# Designing a minibinder against a DUF2505 domain-containing protein

The target, a DUF2505 domain-containing protein from Nocardioidaceae: MIRRGSGHDGAMKVTHTATYEAPLAEVYAMLTDPGFRRYAADATGVLSADVTVEPAGGGHVVTIDQVQPTEGVPAFAKKFAGETTRAVQVETWTSQDRATLTVQTPGRPTDVSGDYVLTEQGGTTTQTFTGEVKVKVPLIKDRLEKLMAQLFSEGRDKEQAAGAAWLRGQR

The starting binder, 67 residues long: RRLIREAFEAVSSLVSRQVSPEESREFDEILLEYIESALERGISDEEIARDLFELALDFLAFARSSR

Backbone model:
């Protein structure tokens, strides 16, 4: 029972763990490889993904700008919905073993923020996310934040599956 | 309440194609709870309909995996 995580104080805590059967340096190289980030984004079925990976300091900044169609929106609702939705994920890797992460949906109420840490033991690398999901809709904040955290975690599971395939050479 | 009903039905249909049946049911329940609370607070039907679409699009932005 986590009292602190009740959306009444503004955020839902999220932790996610993914493992890869590869050394930390290889996992970092994958996560900062624009080819991999495009491969993983394409596996999610998005309309487009604009991936940039830029060196910064001793690390890299990864930006993934994904656009999806609002397919199936009826004509009367186009004035509310627009033609697409957009999510922008930014990872700032300050070293090979840690990064900050933000996910924002421009003009929408949900943000994710947190940190990745990579650790290695016995040729296996563990990627741990610790952070928060915040939904800026007070009336239903608690339930929606929990559901959004579940979706975020499911997306991280899919990314891990893509990463495992990538490391095996399935591209 | 025709606008709200039409918006809810459109949003529910849109979301159901992209998430699991369980996630879709949970989201529908959240939206219905929002609608009730918003009506009690005097929020207009048009604003409620707009909010339903904003919530759905935000939810779908996080549902990156195909189903």
């Amino acid at each position: 029972m986590i009292r602190r995580g009740s959306g009444h104080d503004g955020a839902m805590k999220v932790t996610h763990t993914a493992t890869y059967e590869a050394p930390l340096a290889e996992v970092y190289a994958m996560l900062t490889d624009p080819g991999f980030r495009r491969y993983a984004a394409d596996a999610t079925g998005v309309l487009s993904a604009d991936v940039t990976v830029e060196p910064a300091g001793g690390g890299h900044v990864v930006t993934i700008d994904q656009v999806q169609p609002t397919e199936g929106v009826p004509a009367f609702a186009k004035k509310f919905a627009g033609e697409t939705t957009r999510a922008v994920q930014v990872e700032t890797w300050t070293s090979q073993d840690r990064a900050t992460l933000t996910v924002q949906t421009p003009g929408r109420p949900t943000d994710v923020s947190g940190d990745y840490v990579l650790t290695e033991q016995g040729g296996t690398t563990t990627q741990t996310f610790t952070g928060e999901v915040k939904v800026k809709v007070p009336l239903i904040k608690d339930r929606l934040e929990k559901l959004m955290a579940q979706l975020f975690s499911e997306g991280r599971d899919k990314e891990q599956a893509a990463g495992a395939a990538w490391l095996r050479g399935q591209r | 309440r025709r606008l709200i009903r039409e918006a809810f039905e459109a949003v529910s249909s849109l979301v159901s194609r992209q998430v699991s049946p369980e996630e879709s049911r949970e989201f529908d329940e959240i939206l219905l709870e929002y609608i009730e609370s918003a009506l009690e607070r005097g929020i207009s039907d048009e604003e409620i309909a707009r909010d339903l679409f904003e919530l759905a699009l935000d939810f779908l932005a996080f549902a990156r995996s195909s189903r």

The binder's three helices meet a site built from helices, strands and loops. Helix 1 lies against target Pro74 and Phe76, and helix 2 against the target's stretch from Leu139 to Leu147. Helix 3 runs from target Phe80, past Arg108 and Thr110, to Met148 and Leu151.

All structures and binding changes here come from a computational model that judges predicted interfaces; nothing is measured. Each trial makes one change to the baseline, the best design so far.

## The rim of the site and helix 3

Trial 1. Binder Arg64, in the loop after helix 3, rests on target Thr44, near the like charge of Arg156. Does R64N disrupt the predicted association?

Result: No, modelled association is about the same, and the baseline stays. Asn64 hydrogen-bonds to target Gln68, while binder Glu23 loses its bond to target Gln150. Gains and losses may cancel.

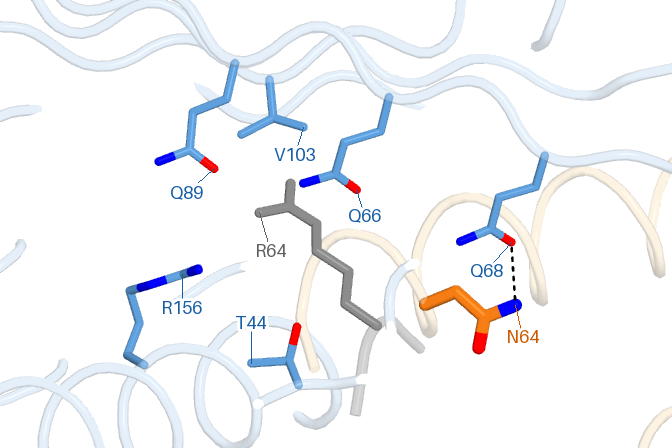
R64N near target Thr44, Gln68 and Arg156, with the old side chain gray, the new one orange and target residues blue. The close-ups each come from a single predicted structure, whose polar contacts are dashed; the text counts only contacts that most of the models share.

Trial 2. Binder Asp58, in helix 3, hydrogen-bonds to target Thr105 and Thr110, including the latter's backbone, and touches Arg108, Pro109 and Met148. Does D58E impair binding?

Result: Yes, predicted binding is impaired, and the change is dropped. The model cannot place this variant reliably. Glutamate keeps the charge, so its extra length is the likely problem.

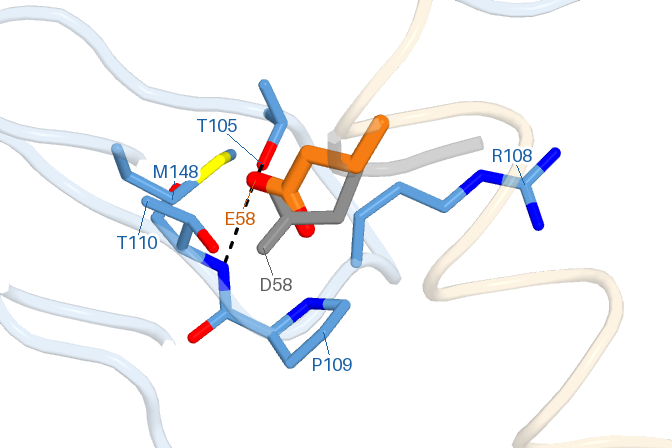
D58E with target Thr105, Arg108 and Thr110.

Trial 3. Binder Gln18, at the end of helix 1, only grazes target Gln68. Does Q18Y reduce affinity?

Result: No, predicted affinity seems to increase, and Q18Y joins the baseline. Tyr18 merely brushes target Glu71, so the contacts do not explain the gain.

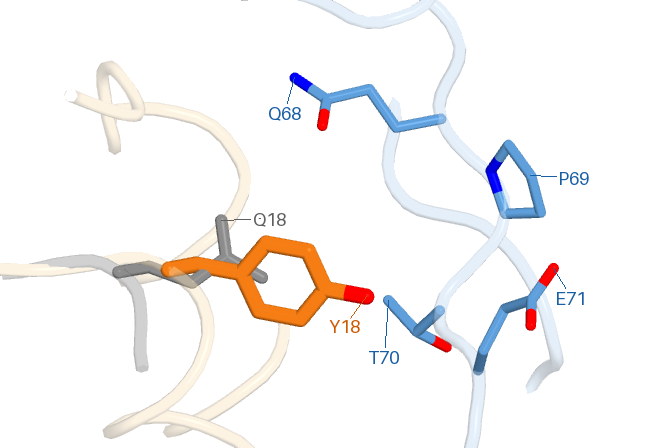
Q18Y beside target Gln68, Pro69 and Glu71.

## The middle and end of helix 3

Trial 4. Binder Phe62 sits among target Val103, Thr105, Thr110, Val112, Met148 and Leu151. Does F62D make a stronger binder, a weaker one, or no difference?

Result: A much weaker binder is predicted, and it is set aside. No trustworthy bound arrangement emerges. This pocket is largely nonpolar, and aspartate would probably leave it underfilled while burying a charge.

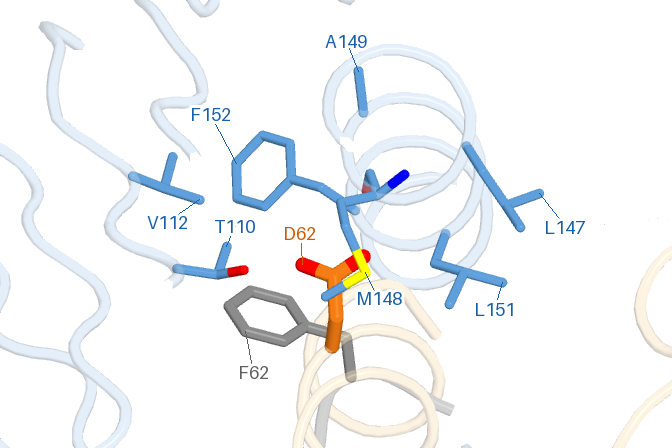
F62D, laid onto the earlier design's pose, with target Val112, Met148 and Leu151.

Trial 5. Binder Asp58 bonds to target Thr105 and Thr110 and lies against Arg108 and Pro109. Could you tell me whether D58Q improves affinity?

Result: No, computed affinity drops, so aspartate stays. Gln58 keeps the bond to target Thr105 and touches Arg108, but lets go of Thr110. The longer, neutral side chain apparently cannot serve both threonines.

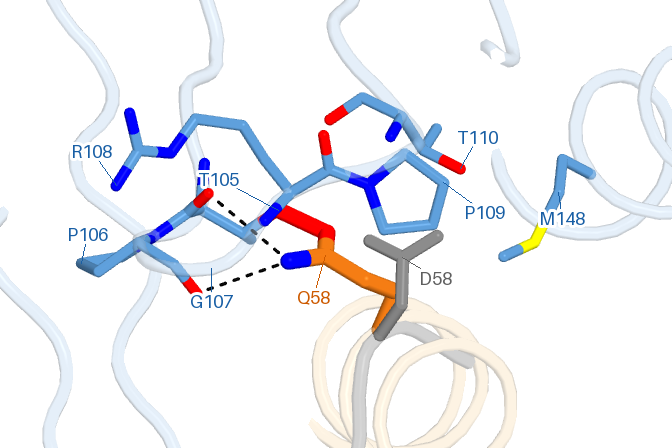
D58Q among target Thr105, Arg108 and Thr110.

Trial 6. Binder Glu54, a turn before Asp58, makes only glancing contact with target Met1, Ile2 and Arg108. True or false: E54K strengthens binding?

Result: True, predicted binding improves greatly, and the baseline now carries Q18Y and E54K. Lys54 lies against target Arg108, which forms a salt bridge with binder Asp58, and binder Tyr18 settles onto target Pro69. Lysine beside arginine looks unpromising, but glutamate may have competed for Arg108, whereas lysine leaves it free to pair with Asp58.

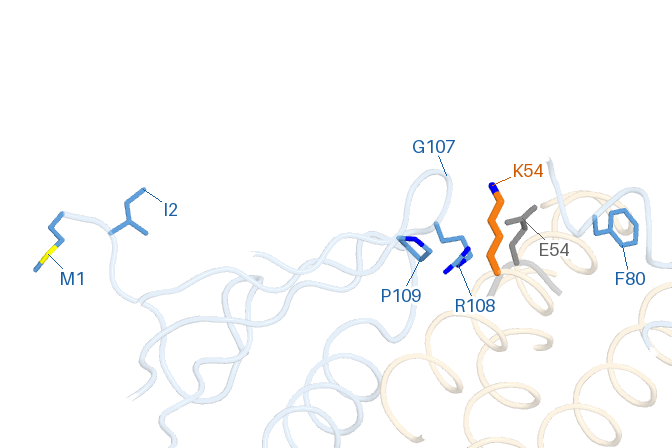
E54K near target Met1, Ile2 and Arg108.

Trial 7. Binder Phe62 is enclosed by target Val103, Thr110, Val112, Met148, Leu151 and Phe152. Does F62K disrupt association?

Result: Yes, modelled association is severely disrupted, and the change is discarded. Again the binder has no reliable placement. With both charges faring badly, the pocket seems to need a bulky nonpolar group.

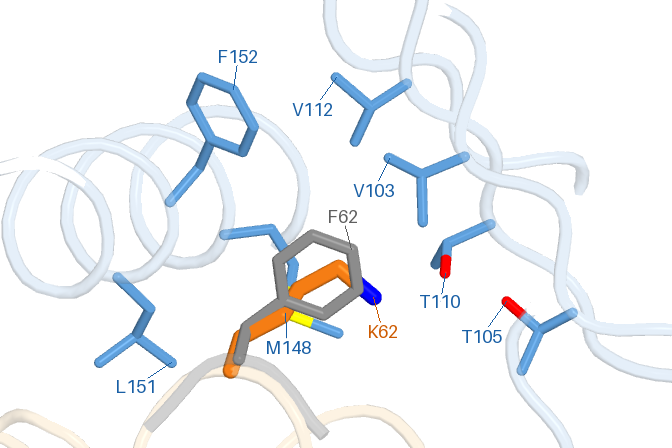
F62K amid target Val103, Val112, Leu151 and Phe152.

Trial 8. Binder Ala61 touches target Gln68 and hydrogen-bonds to it through its own backbone. Does A61E impair binding?

Result: No, predicted binding is left about intact, and the baseline stands. Glu61 contacts target Ala87 instead, while binder Arg17 and Tyr18 lose their hold on target Glu71 and Pro69. There seems to be room for glutamate, but no net benefit.

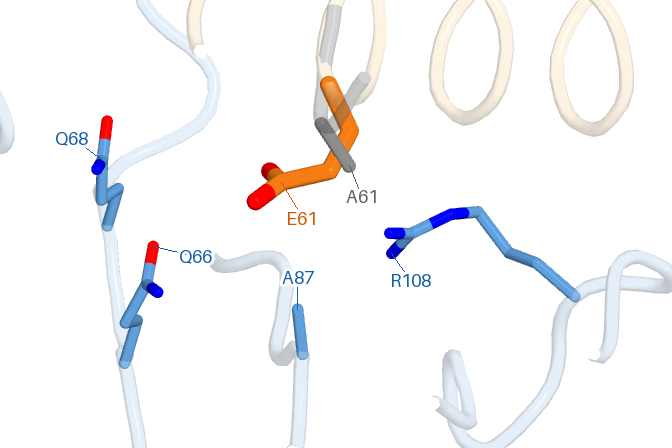
A61E with target Gln66, Gln68 and Ala87.

Trial 9. Binder Ala63, just past helix 3, scarcely reaches target Leu151. Does A63I reduce affinity?

Result: Yes, computed affinity seems to fall steeply, so alanine remains. Ile63 does press against target Leu151, but binder Arg17, Tyr18 and Lys54 lose contacts with target Glu71, Pro69 and Arg108. The branched side chain may nudge the binder out of position.

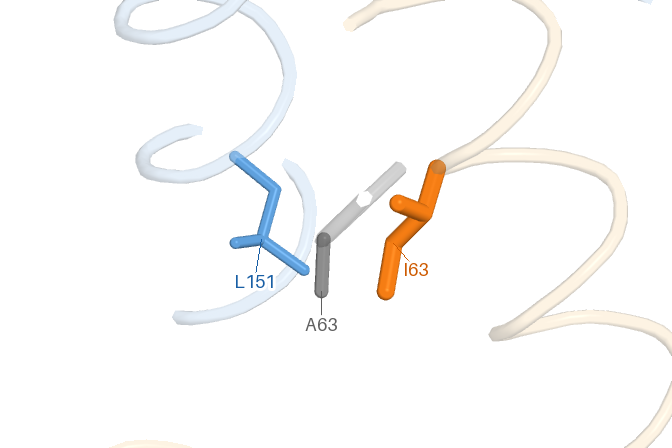
A63I next to target Leu151.

## The surface from target Phe80 to Thr110

Trial 10. Binder Asp58 holds target Thr105 and Thr110 by hydrogen bonds and Arg108 by a salt bridge. Where does D58K belong: stronger binder, weaker binder, or no change?

Result: A far weaker binder in the model, and it is not kept. Lys58 touches target Met148 and pairs with Asp111, abandoning both threonines and Arg108. One new salt bridge apparently cannot replace that network.

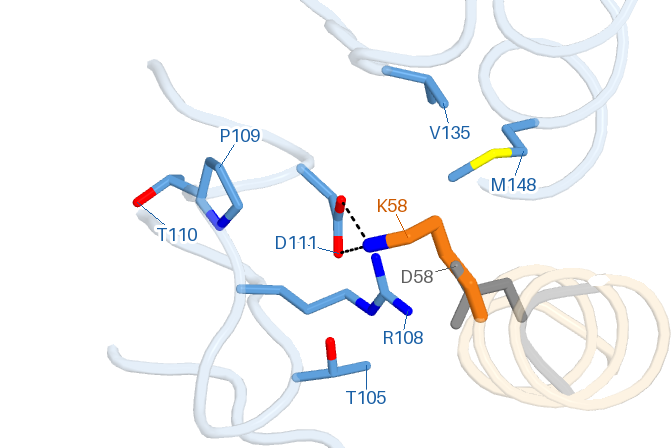
D58K with target Arg108, Thr110, Asp111 and Met148.

Trial 11. Binder Phe53, in helix 3, rests on target Ala77 and Phe80. Would you tell me whether F53L improves affinity?

Result: No, predicted affinity is about steady, and phenylalanine stays. Leu53 reaches the same target residues, which suggests that this patch needs nonpolar cover but not necessarily a ring.

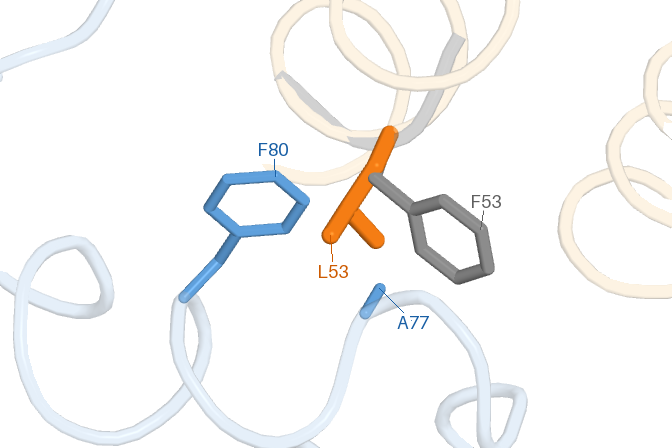
F53L against target Ala77 and Phe80.

Trial 12. With Lys54 in place, binder Asp58 engages target Arg108 as well as Thr105 and Thr110. True or false: D58E strengthens binding on this baseline?

Result: False; modelled binding gets much weaker, and the change is dropped. Glu58 still bonds to target Thr110 and touches Arg108, Pro109 and Met148, but loses the Thr105 bond and the salt bridge. One extra carbon probably carries the carboxylate past the spot where its partners meet.

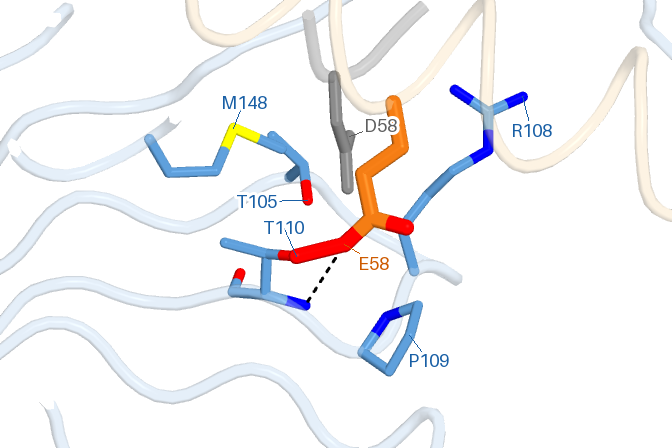
D58E with target Thr105, Arg108, Pro109 and Thr110.

Trial 13. The carboxylate of binder Asp58 sits between target Thr105, Arg108 and Thr110. Does D58L disrupt association?

Result: Yes, predicted association is badly disrupted, and the baseline holds. Leu58 nestles against target Arg108, Pro109, Thr110 and Met148 without any polar bonds. Leucine resembles aspartate in shape, so shape alone seems insufficient.

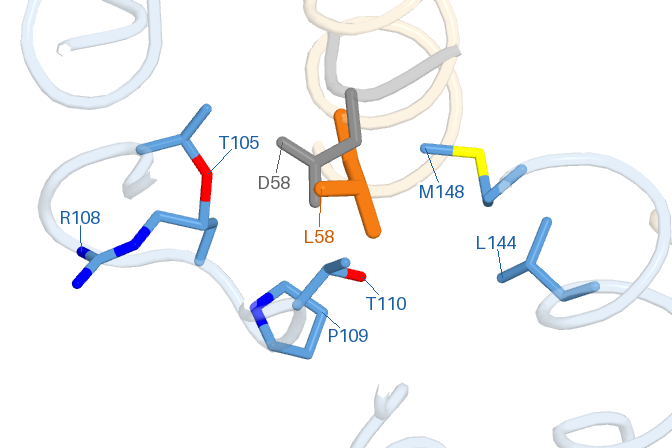
D58L among target Arg108, Pro109, Thr110 and Met148.

Trial 14. Binder Leu57 leans on target Thr85 and Arg108. Does L57Q impair binding?

Result: Yes, computed binding is heavily impaired, so leucine is retained. Gln57 hydrogen-bonds to target Arg108, while binder Asp58 loses its salt bridge to that residue. The amide may draw the arginine away from a better partner.

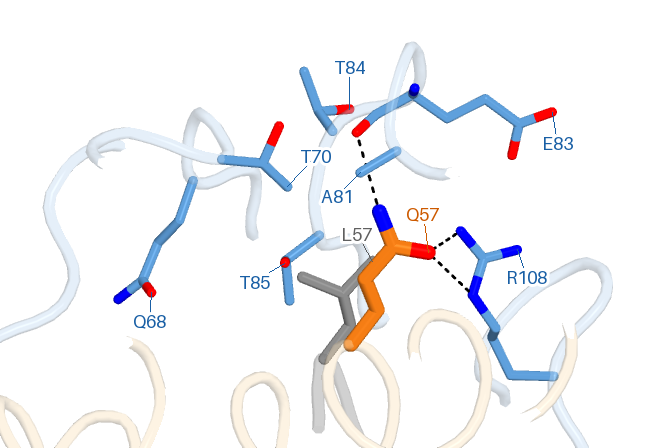
L57Q near target Thr85 and Arg108.

## Where helices 2 and 3 meet the target

Trial 15. Binder Ile30, in helix 2, lies on target Arg143 and Leu144. Does I30M reduce affinity?

Result: Yes, predicted affinity seems to decrease, and isoleucine stays. Met30 keeps both contacts and adds target Leu147, so the contacts do not account for the decline. Methionine's greater flexibility may carry a cost.

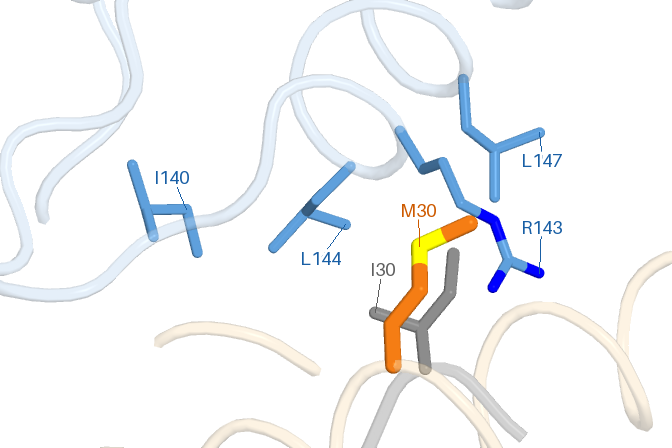
I30M beside target Arg143, Leu144 and Leu147.

Trial 16. Binder Asp58 has polar links to target Thr105, Arg108 and Thr110. Does D58H give a stronger binder, a weaker one, or no change?

Result: A much weaker binder is expected, and it is left behind. His58 touches target Thr105 and Arg108 but bonds to neither and loses Thr110. The ring probably lacks both the fit and the negative charge required.

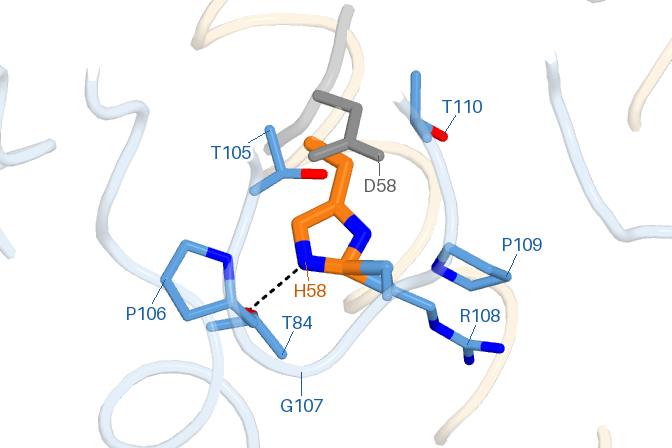
D58H with target Thr105, Arg108 and Thr110.

Trial 17. Binder Lys54 lies alongside target Arg108. Could you say whether K54Q improves affinity?

Result: No, modelled affinity drops sharply, so lysine remains. Gln54 hydrogen-bonds to target Arg108 and the backbone of Phe80, yet the salt bridge from binder Asp58 disappears. That bridge is absent with Glu54 too, suggesting that a side chain able to attract Arg108 here competes with Asp58.

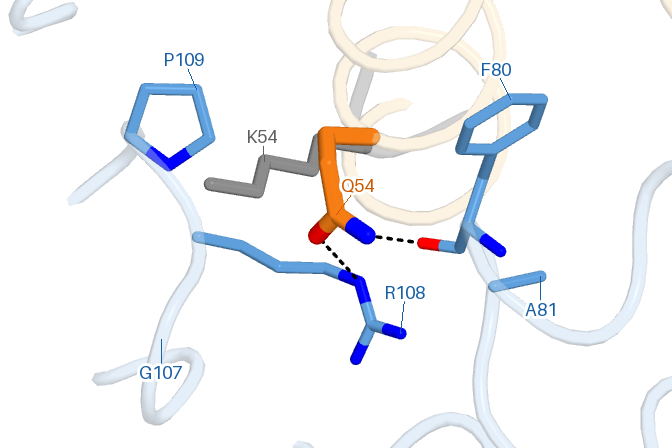
K54Q near target Phe80 and Arg108.

Trial 18. Binder Phe59, in helix 3, covers target Leu147, Met148 and Leu151. True or false: F59A strengthens binding?

Result: True, predicted binding improves, and F59A joins the baseline. Ala59 touches only target Met148, but binder Glu23 now lies against target Leu147 and Leu151, and binder Leu60 reaches target Pro69. Removing the ring may let the surrounding surfaces settle together.

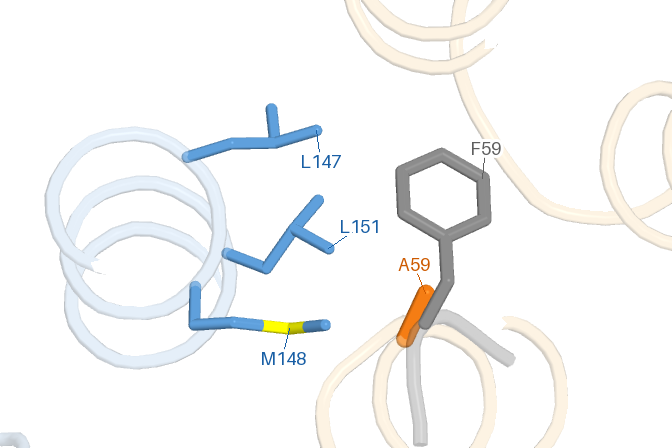
F59A with target Leu147, Met148 and Leu151.

## The whole interface

The best design carries Q18Y, E54K and F59A. It is predicted to bind far better than the starting binder, and its modelled interface is a confident one.

Its sequence: RRLIREAFEAVSSLVSRYVSPEESREFDEILLEYIESALERGISDEEIARDLFKLALDALAFARSSR

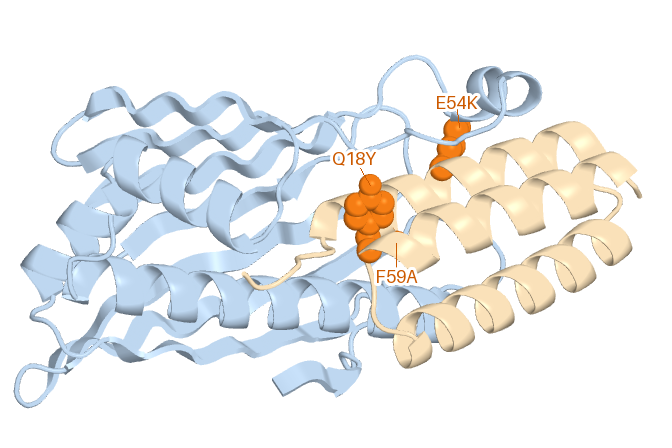
The final complex, with the target pale blue, the binder pale orange and the side chains that differ from the start as orange spheres.

## What this target wants from a binder

The predictions favor two anchors on binder helix 3. Asp58 offers a short, negative side chain to target Thr105, Arg108 and Thr110, and every replacement tried fares worse. Phe62 fills the nonpolar pocket around target Val103, Val112, Leu151 and Phe152, where neither aspartate nor lysine is tolerated.

Beside these anchors, the model favors Lys54 and Leu57, which seem to leave target Arg108 available to Asp58. It prefers alanine to the bulkier residues tried at binder positions 59 and 63, isoleucine to methionine at 30, and tyrosine to glutamine at 18. Position 53 accepts phenylalanine or leucine, and the changes tried at 61 and 64 make little difference. Binder Glu26, Glu29 and Glu33 also pair with target Arg143, though no trial tests them.

The predictions argue against charge in the pocket, rival partners for target Arg108, and bulk added simply to gain a contact. A new hydrogen bond or nonpolar contact can cost more than it brings if it unsettles those around it.